Mutations of a helical minibinder against Cas2

The binder covered a largely hydrophobic face of the β-sheet of Cas2, a CRISPR-associated endoribonuclease from Peptostreptococcaceae, along with a neighbouring helix bearing charged side chains. Every structure and outcome here came from computational prediction, and none from an experiment.

Target sequence: MFVWVIYDIKLNKTRNRVIKQCKKYGLYRVQKSVFFGDIDLKALGSLKVLIRYIIDFKEDSVYVFPMTKKHLDEARFIGLSFDKSLVTGQTESIFF

Starting binder: SDRELARLMLELADESPEAFAQLMYERFGKVMGKERAQEIASSILEIFRRGKESGILKEYVERAKKSGKVSFAAMFEEIDESS

Backbone model:
Amino acid sequence: MFVWVIYDIKLNKTRNRVIKQCKKYGLYRVQKSVFFGDIDLKALGSLKVLIRYIIDFKEDSVYVFPMTKKHLDEARFIGLSFDKSLVTGQTESIFF
Amino acid sequence: SDRELARLMLELADESPEAFAQLMYERFGKVMGKERAQEIASSILEIFRRGKESGILKEYVERAKKSGKVSFAAMFEEIDESS
Repeated sequence: MFVWVIYDIKLNKTRNRVIKQCKKYGLYRVQKSVFFGDIDLKALGSLKVLIRYIIDFKEDSVYVFPMTKKHLDEARFIGLSFDKSLVTGQTESIFF
Repeated sequence: SDRELARLMLELADESPEAFAQLMYERFGKVMGKERAQEIASSILEIFRRGKESGILKEYVERAKKSGKVSFAAMFEEIDESS
């Protein structure tokens, strides 16, 4: 499965530990604080456990966003509309 | 399948880096707030614009169609080196 991993980590030491684990699990650092890559569900579960152990839950945030076919198809079908409540045949266009 | 998903992602990003970035902005903004989501989506837009302009995205679309497996790490590295 493909995932985006995005983080906001206060301490440099903690941040470097998270970066090391994301790289170890085969994710690529696309930009500062942003990883993307192919990871299986078991490996993703292990990575999440390690990150939770490493970070300070009061100061740090780590977000994991799976890429889904549904969201990609909706963007292609009805332009840039992402309002899921309108998928059932409603017409809405959000385009730049 | 992951093969189909990779192809669909690459096709969208090559067709319109702006549409792909908007999709990411909408998804990220639901969780992390609009300012942070805009910052991240803008950086993704810049990368995919370079990928489109250099022809690298189109190359990886064709690879995805043929083999069904592509290295996103290799793709992003190529885009970074093209600048």

At the start, binder helix 1 ran from target Phe2 past Met67 to Arg76. Helices 2 and 3 covered target Trp4, Ile6 and Phe65, while helix 5 lay against target Tyr28 and Phe36. Each variant was made from, and compared with, the best design up to that point, called the parent.

Met9Ile gave a better predicted binder and became the parent. Methionine had rested on target Phe36 and Met67, whereas isoleucine sat among target Phe2, Met67 and Leu72. The stiffer, branched side chain may have fitted this hydrophobic patch more closely. Binder Glu11 also gained a salt bridge to target Arg76.

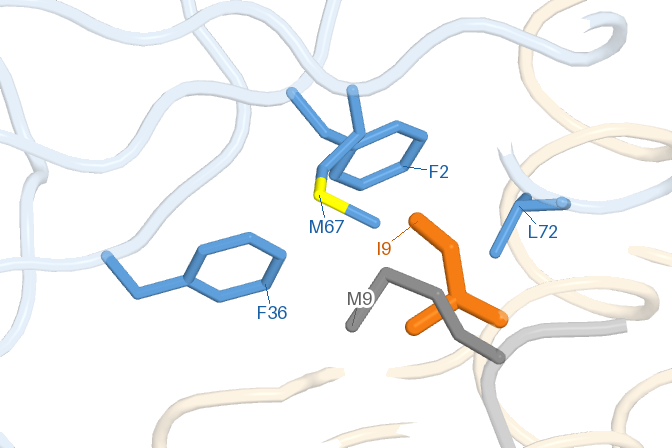
Met9Ile beside target Phe2, Phe36, Met67 and Leu72, with the old side chain gray, the new one orange and target residues blue. These views use one predicted model apiece and draw its polar contacts as dashes; the text follows the consensus of the predictions, so the two can differ.

Leu12Ile, Glu15Asp, Glu18Ser and Glu77Asp together ranked far lower and were discarded. The shorter Asp15 lost the salt bridge to target Arg76, Ser18 gave up packing against target Phe82, and the binder shifted, separating its Asp2 from target Met1 and Phe2. Reduced reach may have mattered, but no mutation was isolated.

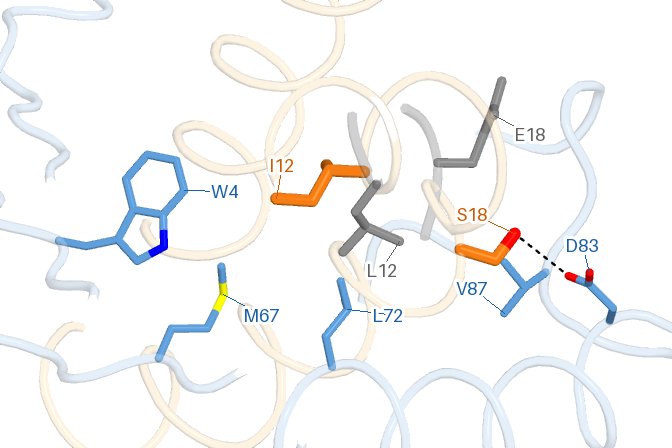
Leu12Ile and Glu18Ser, with the old binder laid onto the new pose, near target Trp4, Met67, Leu72, Asp83 and Val87.

Gln38Lys ranked about level with the parent, which stayed. This helix 3 glutamine had only grazed target Thr88 and Gly89, and lysine likewise only brushed target Thr91, so little appeared to be at stake.

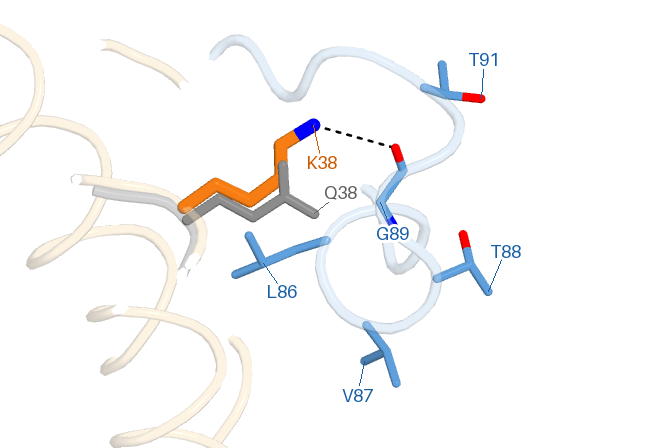
Gln38Lys near target Thr88, Gly89 and Thr91.

Met24Leu with Asp80Arg outperformed the parent in silico, and both were kept. In helix 2, Leu24 stayed on target Trp4 but left Met67 in this model. In helix 5, Arg80 lightly touched target Tyr28, where aspartate had made no steady contact, and binder Glu77 gained a hydrogen bond to that tyrosine. Either mutation could have supplied the benefit.

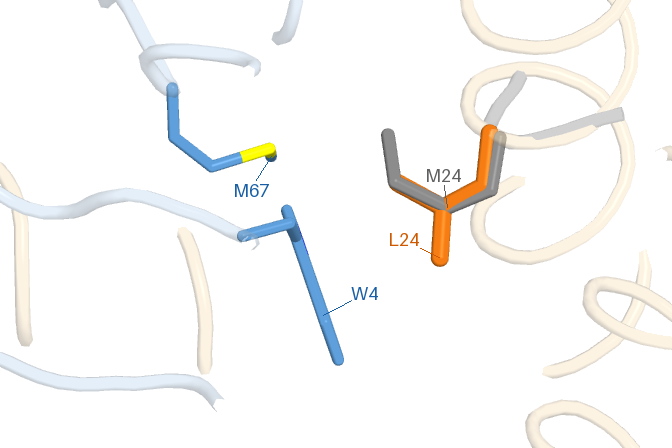
Met24Leu beside target Trp4 and Met67.

The variant combining Leu8Ile, Glu18Ala, Ala19Glu and Glu77Asp was predicted to bind far worse and was dropped. Local contacts explained little: Ile8 kept target Lys69 and added Leu72, Asp77 still hydrogen-bonded to target Tyr28, and positions 18 and 19 had been marginal. The pose moved, however, and binder Arg27 lost a hydrogen bond to target His71.

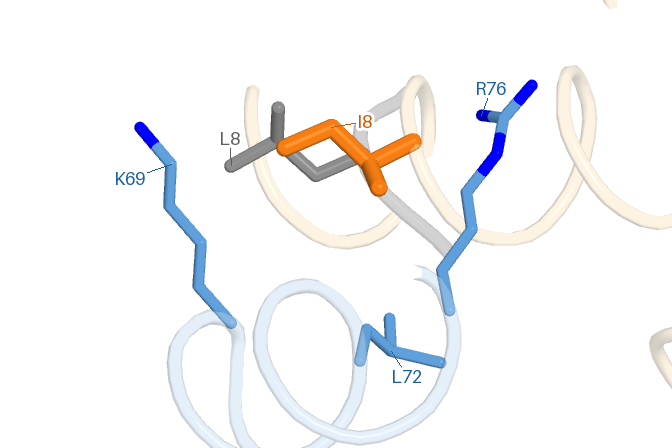
Leu8Ile near target Lys69, Leu72 and Arg76.

Leu5Val, Leu23Ala, Glu26Arg and Gly29Ala jointly ranked higher and formed the new parent. Val5 retained target Phe2 and exchanged Thr68 for Met67, while Ala23 largely withdrew from target His71 and Ala75. Arg26 skimmed target Phe96, and position 29 remained out of contact. Binder Ala21 newly met target Phe95, so the reshaped helix 2 may have accommodated the target's C-terminal tail better, although the individual contributions were unresolved.

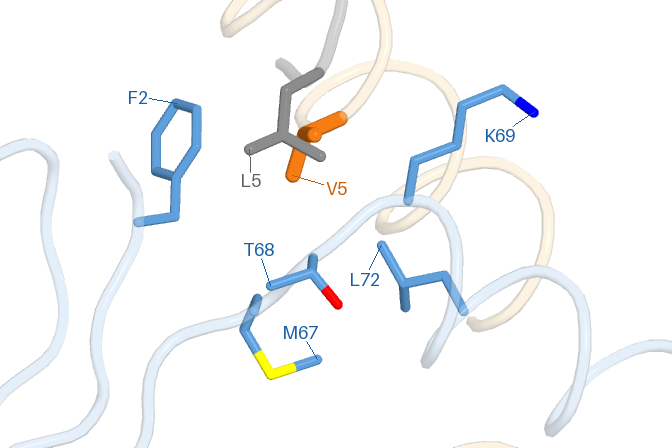
Leu5Val among target Phe2, Met67, Thr68, Lys69 and Leu72.

Ala19Val plus Arg49Asn left the ranking essentially unchanged, and neither was adopted. Valine added packing against target Gly79 and Asp83, but the shorter Asn49 lost arginine's hydrogen bond to target Thr91. These effects may have cancelled, or both may have been minor.

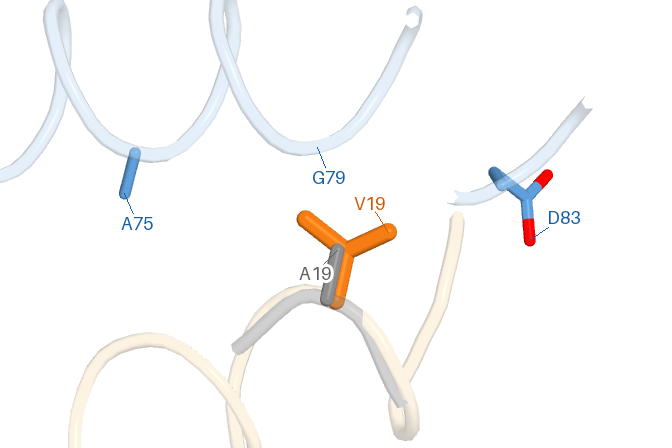
Ala19Val near target Ala75, Gly79 and Asp83.

Phe72Lys made a poorer predicted binder and was rejected. Lysine still lay against target Phe2 and Phe36, but a flexible, charged chain was probably a weak substitute for a ring in this aromatic cluster. Binder Asp2 and Val5 also lost their packing on target Phe2.

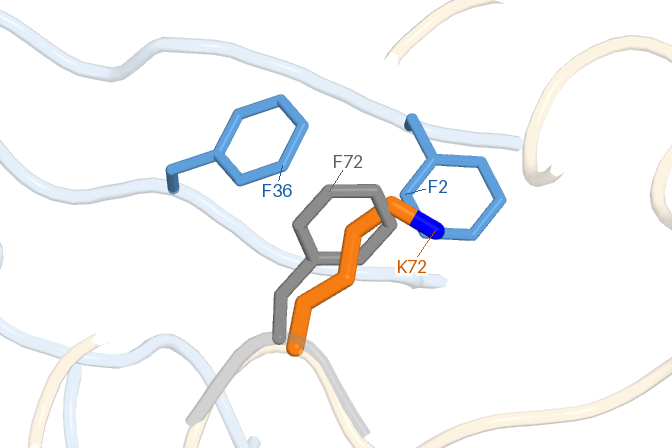
Phe72Lys against target Phe2 and Phe36.

With Ala6Leu, predicted binding was about the same, and the parent stood. Both side chains contacted target Phe2 from helix 1. There seemed to be room for leucine, but its extra bulk found no new partner.

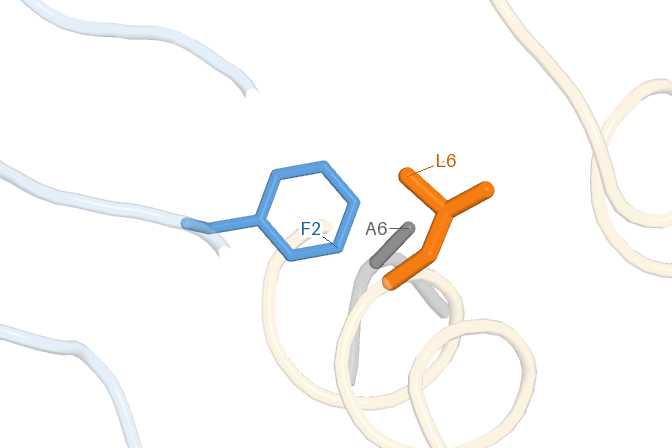
Ala6Leu beside target Phe2.

Arg36Pro and Ile44Trp, both in helix 3, underperformed heavily in silico and were not kept. Proline removed arginine's hydrogen bond to the backbone of target Tyr7. Tryptophan extended from target Trp4, isoleucine's partner, to Val30, Val34 and Phe36, and hydrogen-bonded to target Gln31. The lost bond, proline's backbone constraints or crowding by the indole could each have contributed.

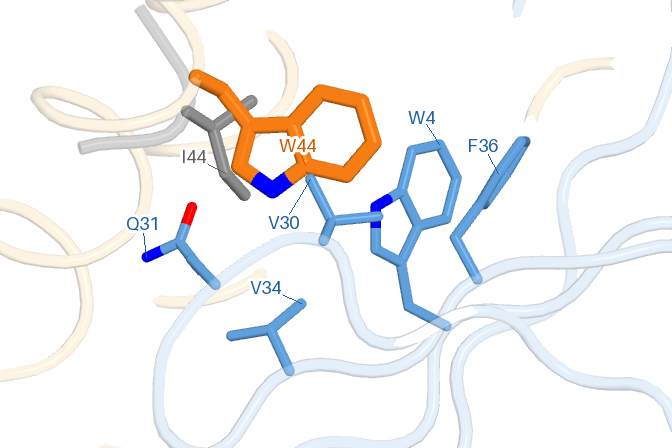
Ile44Trp among target Trp4, Val30, Gln31, Val34 and Phe36.

Glu18Asp was a comparable predicted binder and did not replace the parent. Glutamate had leaned on target Ile94, whereas aspartate found no lasting partner, which suggested that this contact was dispensable.

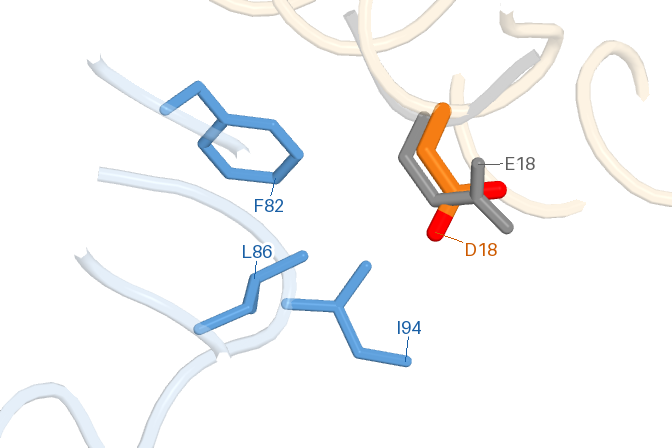
Glu18Asp near target Phe82, Leu86 and Ile94.

Ile44Trp alone ranked far below the parent and was set aside, showing that it needed no help from proline to do harm. The indole again kept target Trp4, reached Val30 and Phe36, and hydrogen-bonded to Gln31. Meanwhile binder Leu24 lost target Met67, which it touched in this parent, and binder Arg80 lost a bond to the backbone of target Arg29. The large ring probably disturbed the surrounding fit despite its added contacts.

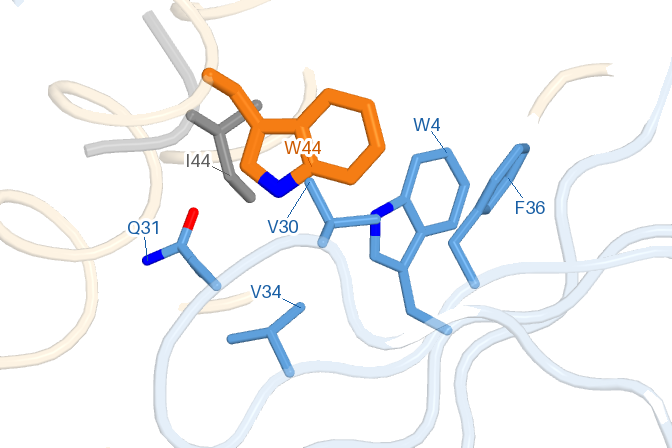
Ile44Trp as a single mutation, with target Trp4, Val30, Gln31, Val34 and Phe36.

Glu18His, Arg27Val, Phe28Leu and Phe76His produced a far poorer predicted binder, leaving the parent in place. Val27 lost arginine's packing on target His71 and its hydrogen bond to the backbone of target Pro66. His76 bonded to target Tyr28 but left Phe36. Leu28 kept its partners, and His18 moved from target Ile94 to Phe95. The losses at positions 27 and 76 were plausible causes, though neither was tested alone.

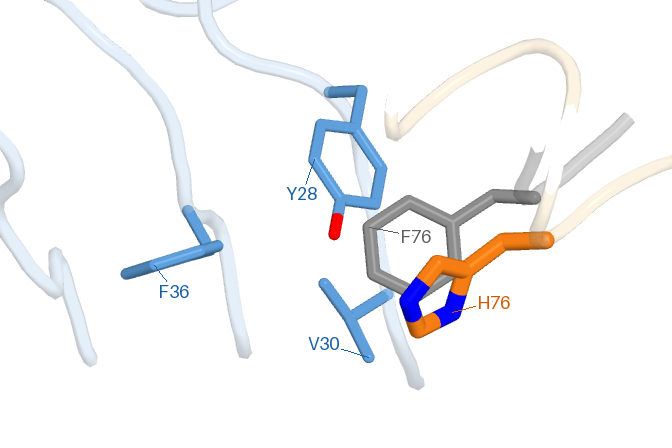
Phe76His beside target Tyr28, Val30 and Phe36.

Phe28His with Ser43Tyr was predicted to bind worse and was not carried forward. His28 still contacted target Ile6 and Phe65, but its polar ring may have suited them less. Tyr43 replaced serine's hydrogen bond to target Gln31 with packing, another possible cost.

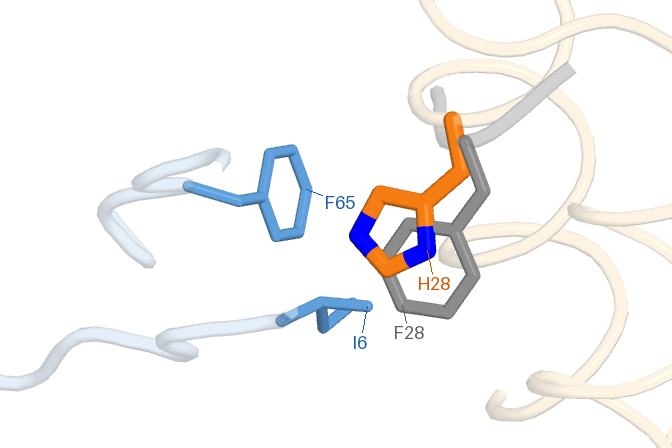
Phe28His against target Ile6 and Phe65.

Asp2Leu, Arg26Tyr, Phe72Leu and Glu77Gln ranked lower as a set and were discarded. Leu2 removed a like-charge pairing with target Asp38 but also the hydrogen bond to the backbone of target Met1. Gln77 touched target Tyr28 without glutamate's hydrogen bond, Leu72 stayed on target Phe2 and Phe36, and Tyr26 settled on target Ile78. The new packing apparently did not repay the loss of polar bonds or of the ring at position 72.

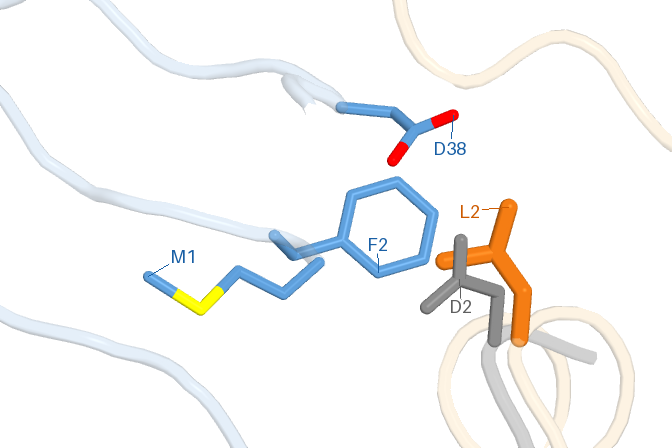
Asp2Leu near target Met1, Phe2 and Asp38.

A variant carrying Glu15Trp, Phe28Leu, Ser42Gly and Phe48Tyr greatly underperformed in silico and was rejected. Trp15 traded the salt bridge with target Arg76 for packing on Leu72. Leu28 held its contacts, positions 42 and 48 lost faint ones, and the binder changed pose. The missing charge pair or a glycine loosening helix 3 might have been responsible.

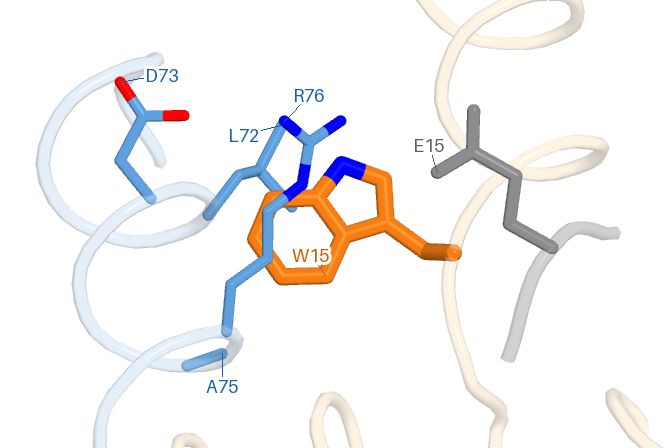
Glu15Trp, with the old binder laid onto the new pose, near target Leu72, Asp73, Ala75 and Arg76.

The best design overall carried Leu5Val, Met9Ile, Leu23Ala, Met24Leu, Glu26Arg, Gly29Ala and Asp80Arg. It ranked far higher than the start, and its interface was confidently predicted.

Final binder: SDREVARLILELADESPEAFAQALYRRFAKVMGKERAQEIASSILEIFRRGKESGILKEYVERAKKSGKVSFAAMFEEIRESS

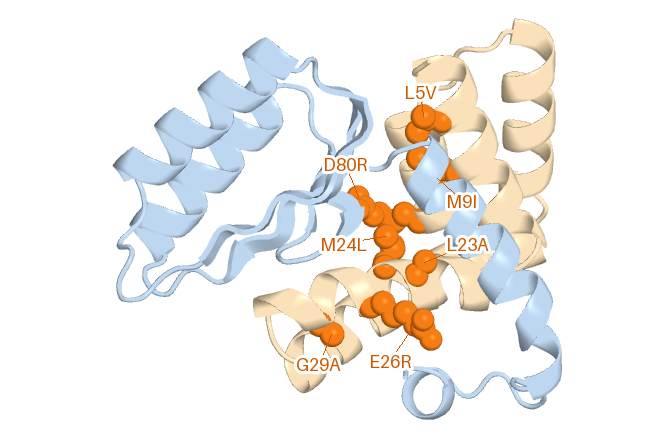
The whole final complex, with the target pale blue, the binder pale orange and side chains that differ from the start as orange spheres.

The predictions favored medium-sized aliphatic side chains at binder positions 5, 9, 24 and 44, over the patch formed by target Phe2, Trp4, Met67 and Leu72. They also favored phenylalanine at position 72 against target Phe2 and Phe36, at 76 against target Tyr28, Val30 and Phe36, and at 28 against target Ile6 and Phe65. Single mutations supported the preferences at 9, 44 and 72, while the others rested on combined changes.

Around that core, the favored design paired binder Glu11 and Glu15 with target Arg76, binder Arg27 and Arg36 with the target backbone, and binder Glu77 and Arg80 with target Tyr28. Binder positions 6, 18 and 38 tolerated the single substitutions tried. The predictions argued most directly against tryptophan at 44 and lysine at 72, and more tentatively against histidine on the hydrophobic sheet or giving up the surrounding salt bridges and hydrogen bonds for extra packing.